A binder for this site has to cover an exposed β-sheet surface where greasy side chains lie among polar and charged ones. It must shield the former from water without leaving the latter short of partners, and offer backbone hydrogen bonds to the sheet's open edge. The target is a TonB-like protein from Flavobacterium, and the sequence used may be just one domain of it.

Target sequence: MKLISRINFKTIVFLALLCLSAKGFAQETENSAIEKQEASKLADVEIKPEFPGGMNGFYKFVGKTFNMPIEASKNKVQGKVYLQFIIEKDGSVNEVIILKDMGYGLGDEAARVLKLSPKWTPASINGKRVRVMYSLPIMIST

Starting design, a 64-residue minibinder: QIIIKAYAFILDDDDEDNKEKKKKEFKEFMEKLVEMMKEDGFSDEEIKEFEEKMEKRMKKLLKV

All structures and binding changes described here are computed predictions rather than experimental observations.

The binder consists of an N-terminal strand, a loop and two helices. At the start, its strand pairs with the target's through backbone hydrogen bonds to R131, M133 and S135. Helix 1 lies over target Y82, M133 and S135, while helix 2 reaches target Q84, I86, E95, I97 and L99. Each trial applies one or more swaps to the current lead, initially the starting design, and is judged against it.

Trial 1 is I10P, and predicted binding is unchanged. The isoleucine, at the end of the binder's strand, rests against target I125 and V130. Proline meets target V45 instead, with the binder sitting somewhat differently. One nonpolar contact may be making up for the loss of others. The swap is not kept.

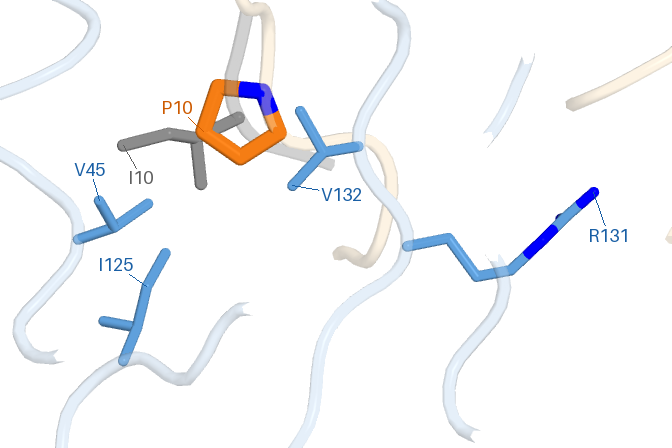
I10P near target V45, I125, R131 and V132, with the old binder overlaid on the new pose, the old side chain gray, the new one orange and target residues blue. Each close-up shows one of several predicted models, with close polar atoms joined by dashes; only those that persist from model to model count as bonds in the text.

Trial 2, L33I, comes out level in the prediction. Leucine in helix 1 lies against target S135, which the β-branched isoleucine only grazes. Meanwhile binder M37 gains contact with target Y82. The small loss and gain may cancel, and leucine stays.

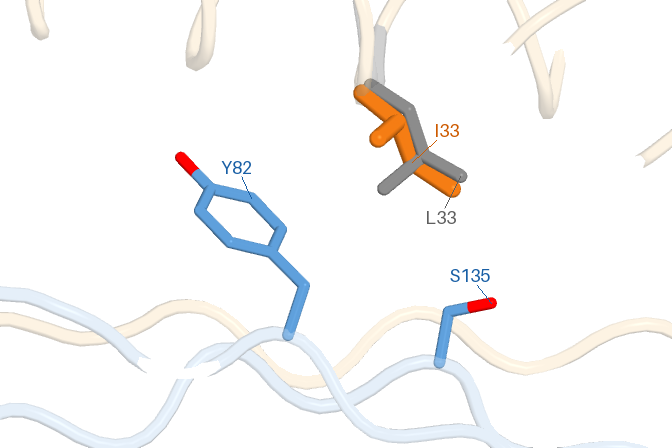
L33I beside target Y82 and S135, with the old binder overlaid on the new pose.

With F42Y in trial 3, the design ranks about the same. In the loop between the helices, either ring sits against target Y82 and K100. The binder moves and its M37 reaches target Y82, but the added hydroxyl finds no hydrogen-bond partner on the target. The current lead stands.

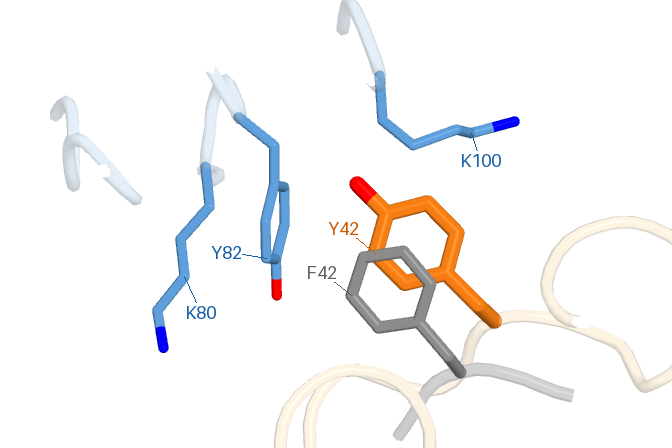
F42Y with target K80, Y82 and K100.

D15G, in trial 4, leaves predicted binding where it was. Neither residue at this position in the loop after the strand holds a lasting contact with the target. The binder settles differently, its I2 touching target I138 and its D12 forming a salt bridge and a hydrogen bond with target R131. These bring no net gain, and the swap is dropped.

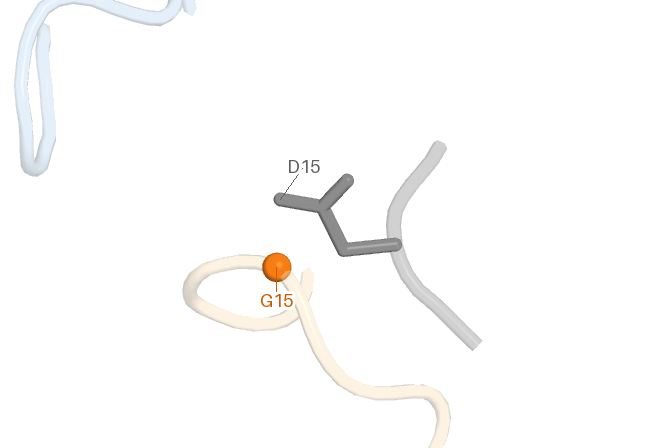
D15G, with the old binder overlaid on the new pose and no target residue near enough to draw.

Trial 5 makes I4N, with no real change in the prediction. The strand's isoleucine leans on target I138. In an altered pose, asparagine only brushes that residue and target M55, Y59, L136 and P137. A polar amide would seem a poor match for this greasy patch, so the contacts do not explain the tie. Isoleucine is retained.

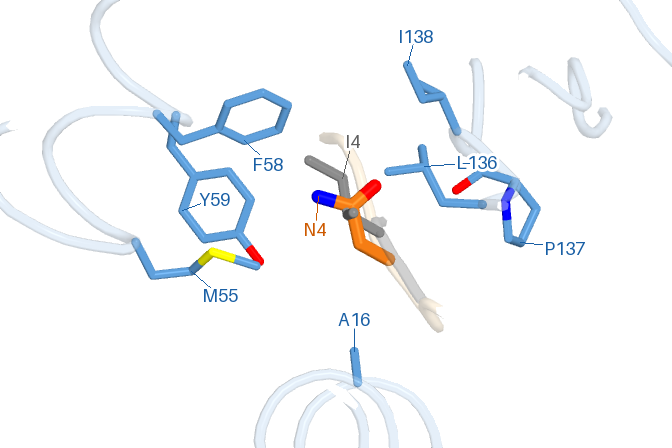
I4N among target M55, F58, Y59, L136, P137 and I138, with the old binder overlaid on the new pose.

Trial 6 combines F29Y+M37V+D40V, all in helix 1, and ranks alongside the current lead. Y29 keeps the phenylalanine's contact with target M133 and adds a hydrogen bond to target S135. V37 touches target Y82, where methionine had no steady partner. V40 gives up the aspartate's salt bridge to target K80 and hydrogen bond to target Y82, and merely skims target M139. Gains and losses may offset each other, but the swaps cannot be judged separately here. None is adopted.

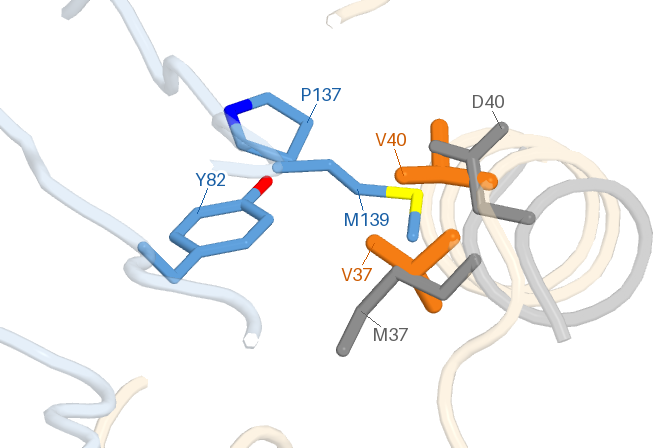
D40V and M37V near target Y82, P137 and M139, with the old binder overlaid on the new pose.

In trial 7, A8P+F42V+K53I comes out ahead in the prediction. P8 lies against target Y134, as alanine did. V42 keeps contact with target K100 but leaves target Y82, which binder M37 now touches. In helix 2, I53 loses the lysine's hydrogen bond to the backbone of target I98 and lightly meets target L99. Binder Y7 also gains contact with target S135. Proline may steady the strand in its bound shape, though no single swap can take the credit. All three enter the current lead.

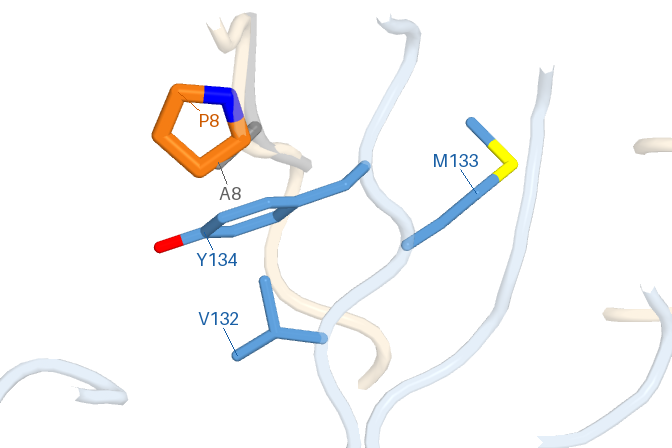
A8P beside target V132, M133 and Y134.

Trial 8 makes F29Y alone, and predicted binding is greatly improved. The helix 1 ring still covers target M133, and its new hydroxyl hydrogen-bonds to both the side chain and backbone of target S135. Binder F26 now meets target M133, binder M37 reaches target K100, and binder K60 forms a salt bridge with target E95, while binder Y7, M54 and M58 lose contacts. The likely benefit is a polar partner for the serine at no cost in nonpolar cover. In trial 6, the accompanying swaps or the different background may have masked this. Y29 is carried forward.

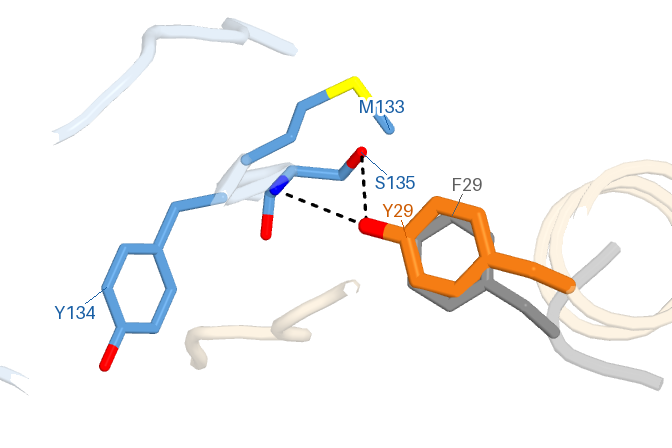
F29Y with target M133, Y134 and S135.

For E46D in trial 9, predicted binding holds steady. In the current lead, this helix 2 glutamate is only just in touch with target K100. The shorter aspartate lies against the lysine and forms a salt bridge, and binder V42 gains contact with target Y82. A salt bridge may be worth little where water competes for both charges. Glutamate remains.

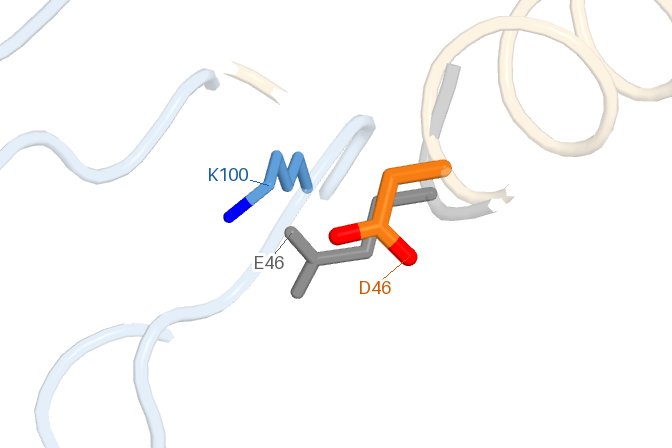
E46D next to target K100.

R57E, in trial 10, falls far behind in the prediction. From helix 2, the arginine hydrogen-bonds to target Q84 and the backbone of target E95, forms a salt bridge with E95, and lies along target I97. Glutamate keeps only the I97 contact, and binder K60 loses its own bridge to E95. Dismantling this network and bringing a negative charge toward an acidic residue probably accounts for the drop. Arginine stays.

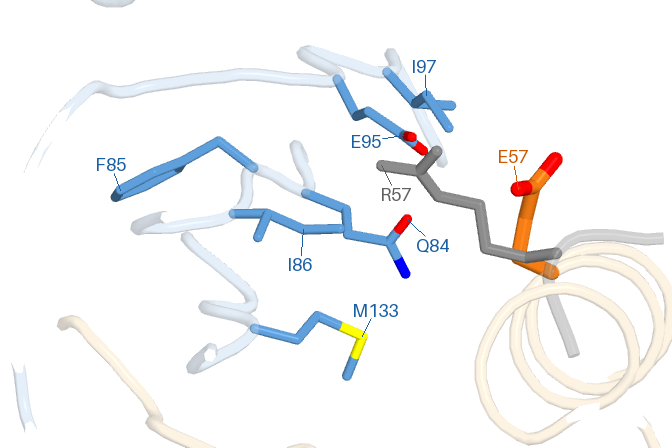
R57E among target Q84, I86, E95, I97 and M133.

Trial 11 is Y7F, which ranks lower. Both strand residues pair with the backbone of target S135 and rest on target P137, and phenylalanine also touches the serine. At target M133, binder M58 takes over from binder F26. The missing hydroxyl had no hydrogen bond to the target, so the contacts give no clear reason for the loss. Y7 is kept.

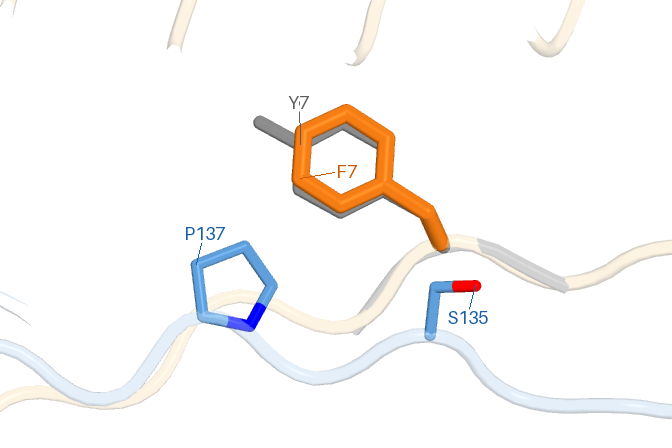
Y7F beside target S135 and P137.

Trial 12 brings I4F+I53L+L61K, and predicted binding is sharply reduced. In the current lead, I4 nestles among target F58, Y59, V62, L136 and I138, and its backbone hydrogen-bonds to Y59. Phenylalanine adds target M55 but loses V62 and that bond. L53 meets target L99 more fully than isoleucine did. Near the end of helix 2, K61 keeps the leucine's contact with target I86 and forms a salt bridge with target E95, as binder K60 loses its own. It also puts a positive charge near target R131. Repulsion there or an ill-fitting ring at position 4 could be responsible, and the set is discarded.

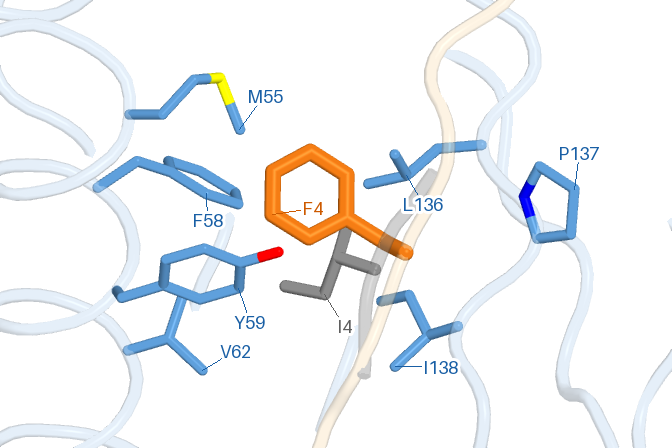
I4F among target M55, F58, Y59, V62, L136, P137 and I138.

With F50M in trial 13, the design ranks much lower. Both side chains reach from helix 2 to target L99, so that contact alone does not explain it. Farther off, binder Q1 and K5 lose their backbone hydrogen bonds to target S141 and P137, and binder I2 and I4 rearrange. The rigid ring may support the binder's shape in a way that flexible methionine cannot. Phenylalanine stays.

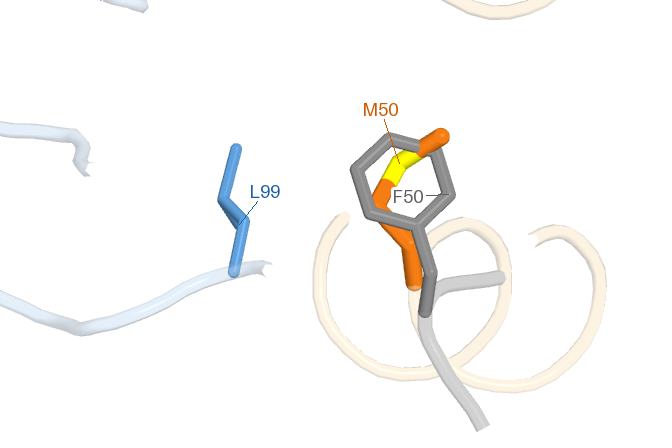
F50M next to target L99.

Q1Y, in trial 14, comes out behind in the prediction. At the tip of the strand, tyrosine preserves the backbone pairing with target S141 and adds side-chain contact with it. Elsewhere, binder K60 loses its salt bridge to target E95, and binder M58 replaces F26 at target M133. The local contacts leave the decline unexplained, and the swap is set aside.

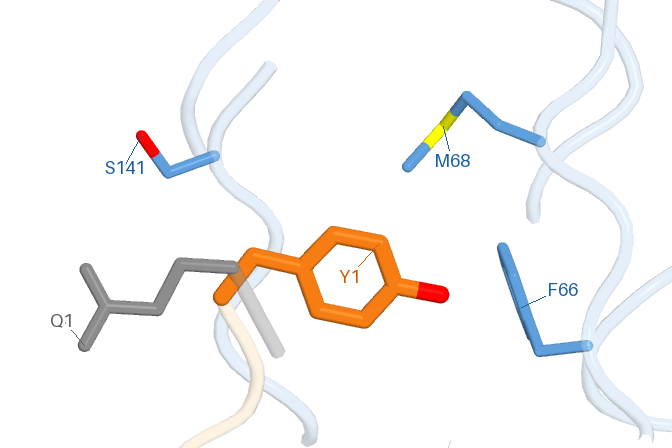
Q1Y near target F66, M68 and S141.

Predicted binding is much reduced by Y7H+P8L+R57M in trial 15. H7 keeps the backbone pairing with target S135 but loses the tyrosine's contact with target P137. L8 still touches target Y134 and adds target P49. M57 retains target I97 but none of the arginine's polar bonds. Binder K5 and Y29 also lose hydrogen bonds to the target's backbone. The result agrees with trial 10, where the arginine was also removed, although the strand swaps may share the blame. The current lead is unaltered.

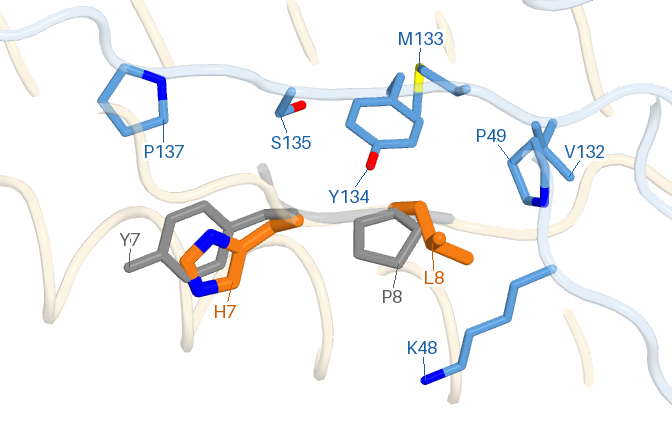
P8L and Y7H near target P49, V132, M133, Y134, S135 and P137.

Trial 16, F9M, ranks below the current lead. Either strand residue pairs with the backbone of target M133 and lies against its side chain. Since the contacts are the same, they offer no explanation, though a flat, rigid ring may fill the space better than a flexible chain. F9 is retained.

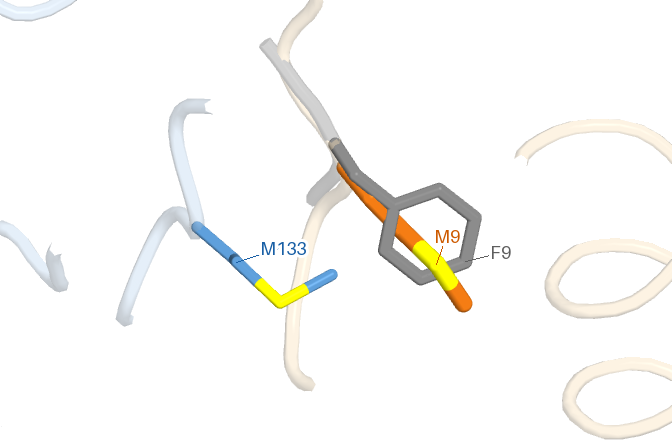
F9M beside target M133.

D13G in trial 17 makes no appreciable difference to predicted binding. The loop aspartate only skirts target I125, and glycine has no lasting contact. A few nonpolar contacts shuffle elsewhere. Like D15, this side chain appears to contribute little, and the swap is not taken up.

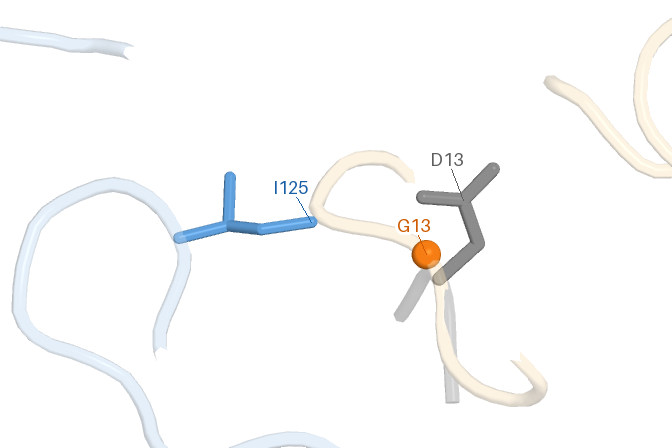
D13G near target I125.

In trial 18, M37R reduces predicted binding. The helix 1 methionine spans target Y82 and K100, whereas arginine holds only Y82. Among other rearrangements, binder K60 loses its salt bridge to target E95. Methionine can lie along a lysine's hydrocarbon stem, while arginine is probably repelled by its charge. M37 stays.

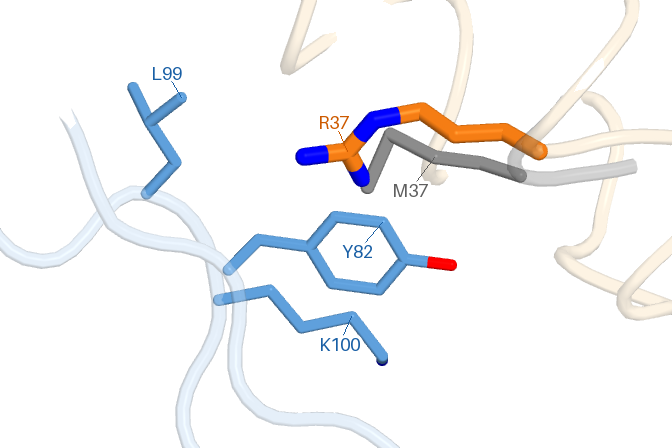
M37R with target Y82, L99 and K100.

Trial 19 makes L61H, and the design ranks higher. Histidine keeps the leucine's contact with target I86, adds target E95 and hydrogen-bonds to target R131. Binder F9 and Y29 lose side-chain contact with target M133, and binder M37 with target K100. A neutral imidazole can cover a nonpolar group and also accept a hydrogen bond from arginine, which the lysine of trial 12 cannot. That plausibly suits this mixed patch, and H61 joins the current lead.

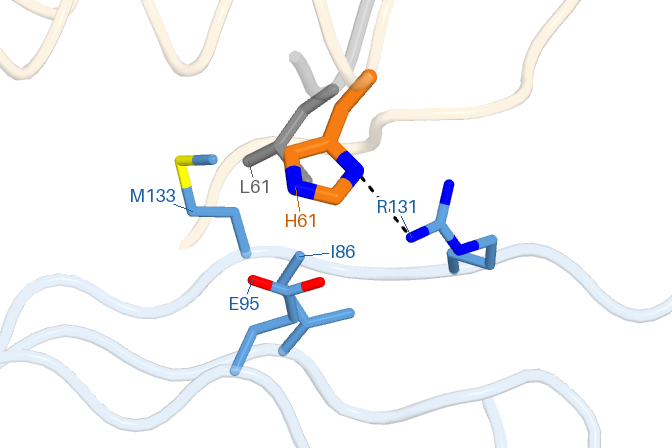
L61H among target I86, E95, R131 and M133.

This design, carrying A8P+F29Y+F42V+K53I+L61H, is the best overall. It ranks far above the start, and its interface is predicted with confidence.

Final design: QIIIKAYPFILDDDDEDNKEKKKKEFKEYMEKLVEMMKEDGVSDEEIKEFEEIMEKRMKKHLKV

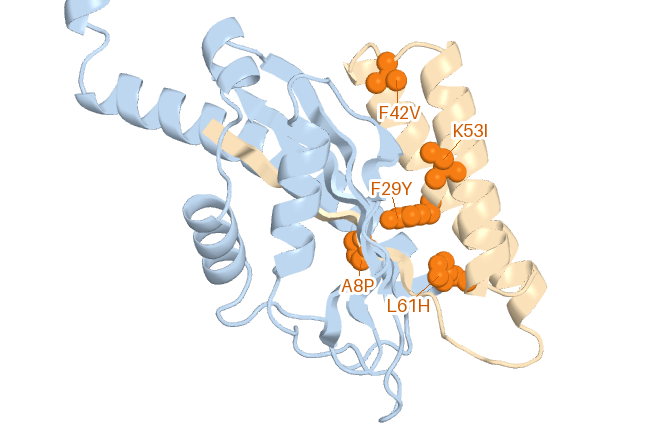
The whole final complex, with the target pale blue, the binder pale orange and side chains that differ from the start shown as orange spheres.

The predictions favor a binder whose strand pairs along the target's edge from R131 to S141. They prefer glutamine to tyrosine at binder position 1, tyrosine to phenylalanine at 7, and phenylalanine to methionine at 9. Binder I4 fills the nonpolar patch around target F58, V62 and I138, though asparagine was tolerated in the starting design. P8, V42 and I53 are supported only as a group.

On the helices, the clearest preferences are tyrosine at binder position 29 to hydrogen-bond with target S135, arginine at 57 for target Q84 and E95, and phenylalanine at 50 over target L99. Histidine at 61 suits the meeting point of target I86, E95 and R131, and uncharged methionine at 37 suits the area by target Y82 and K100. Binder loop positions 13 and 15 appear tolerant.

The predictions argue against placing like charges near target E95 or K100, and possibly R131, and against exchanging the rings of binder F9 and F50 for methionine. They favor side chains that keep nonpolar cover while giving a neighboring polar group on the target a hydrogen-bond partner.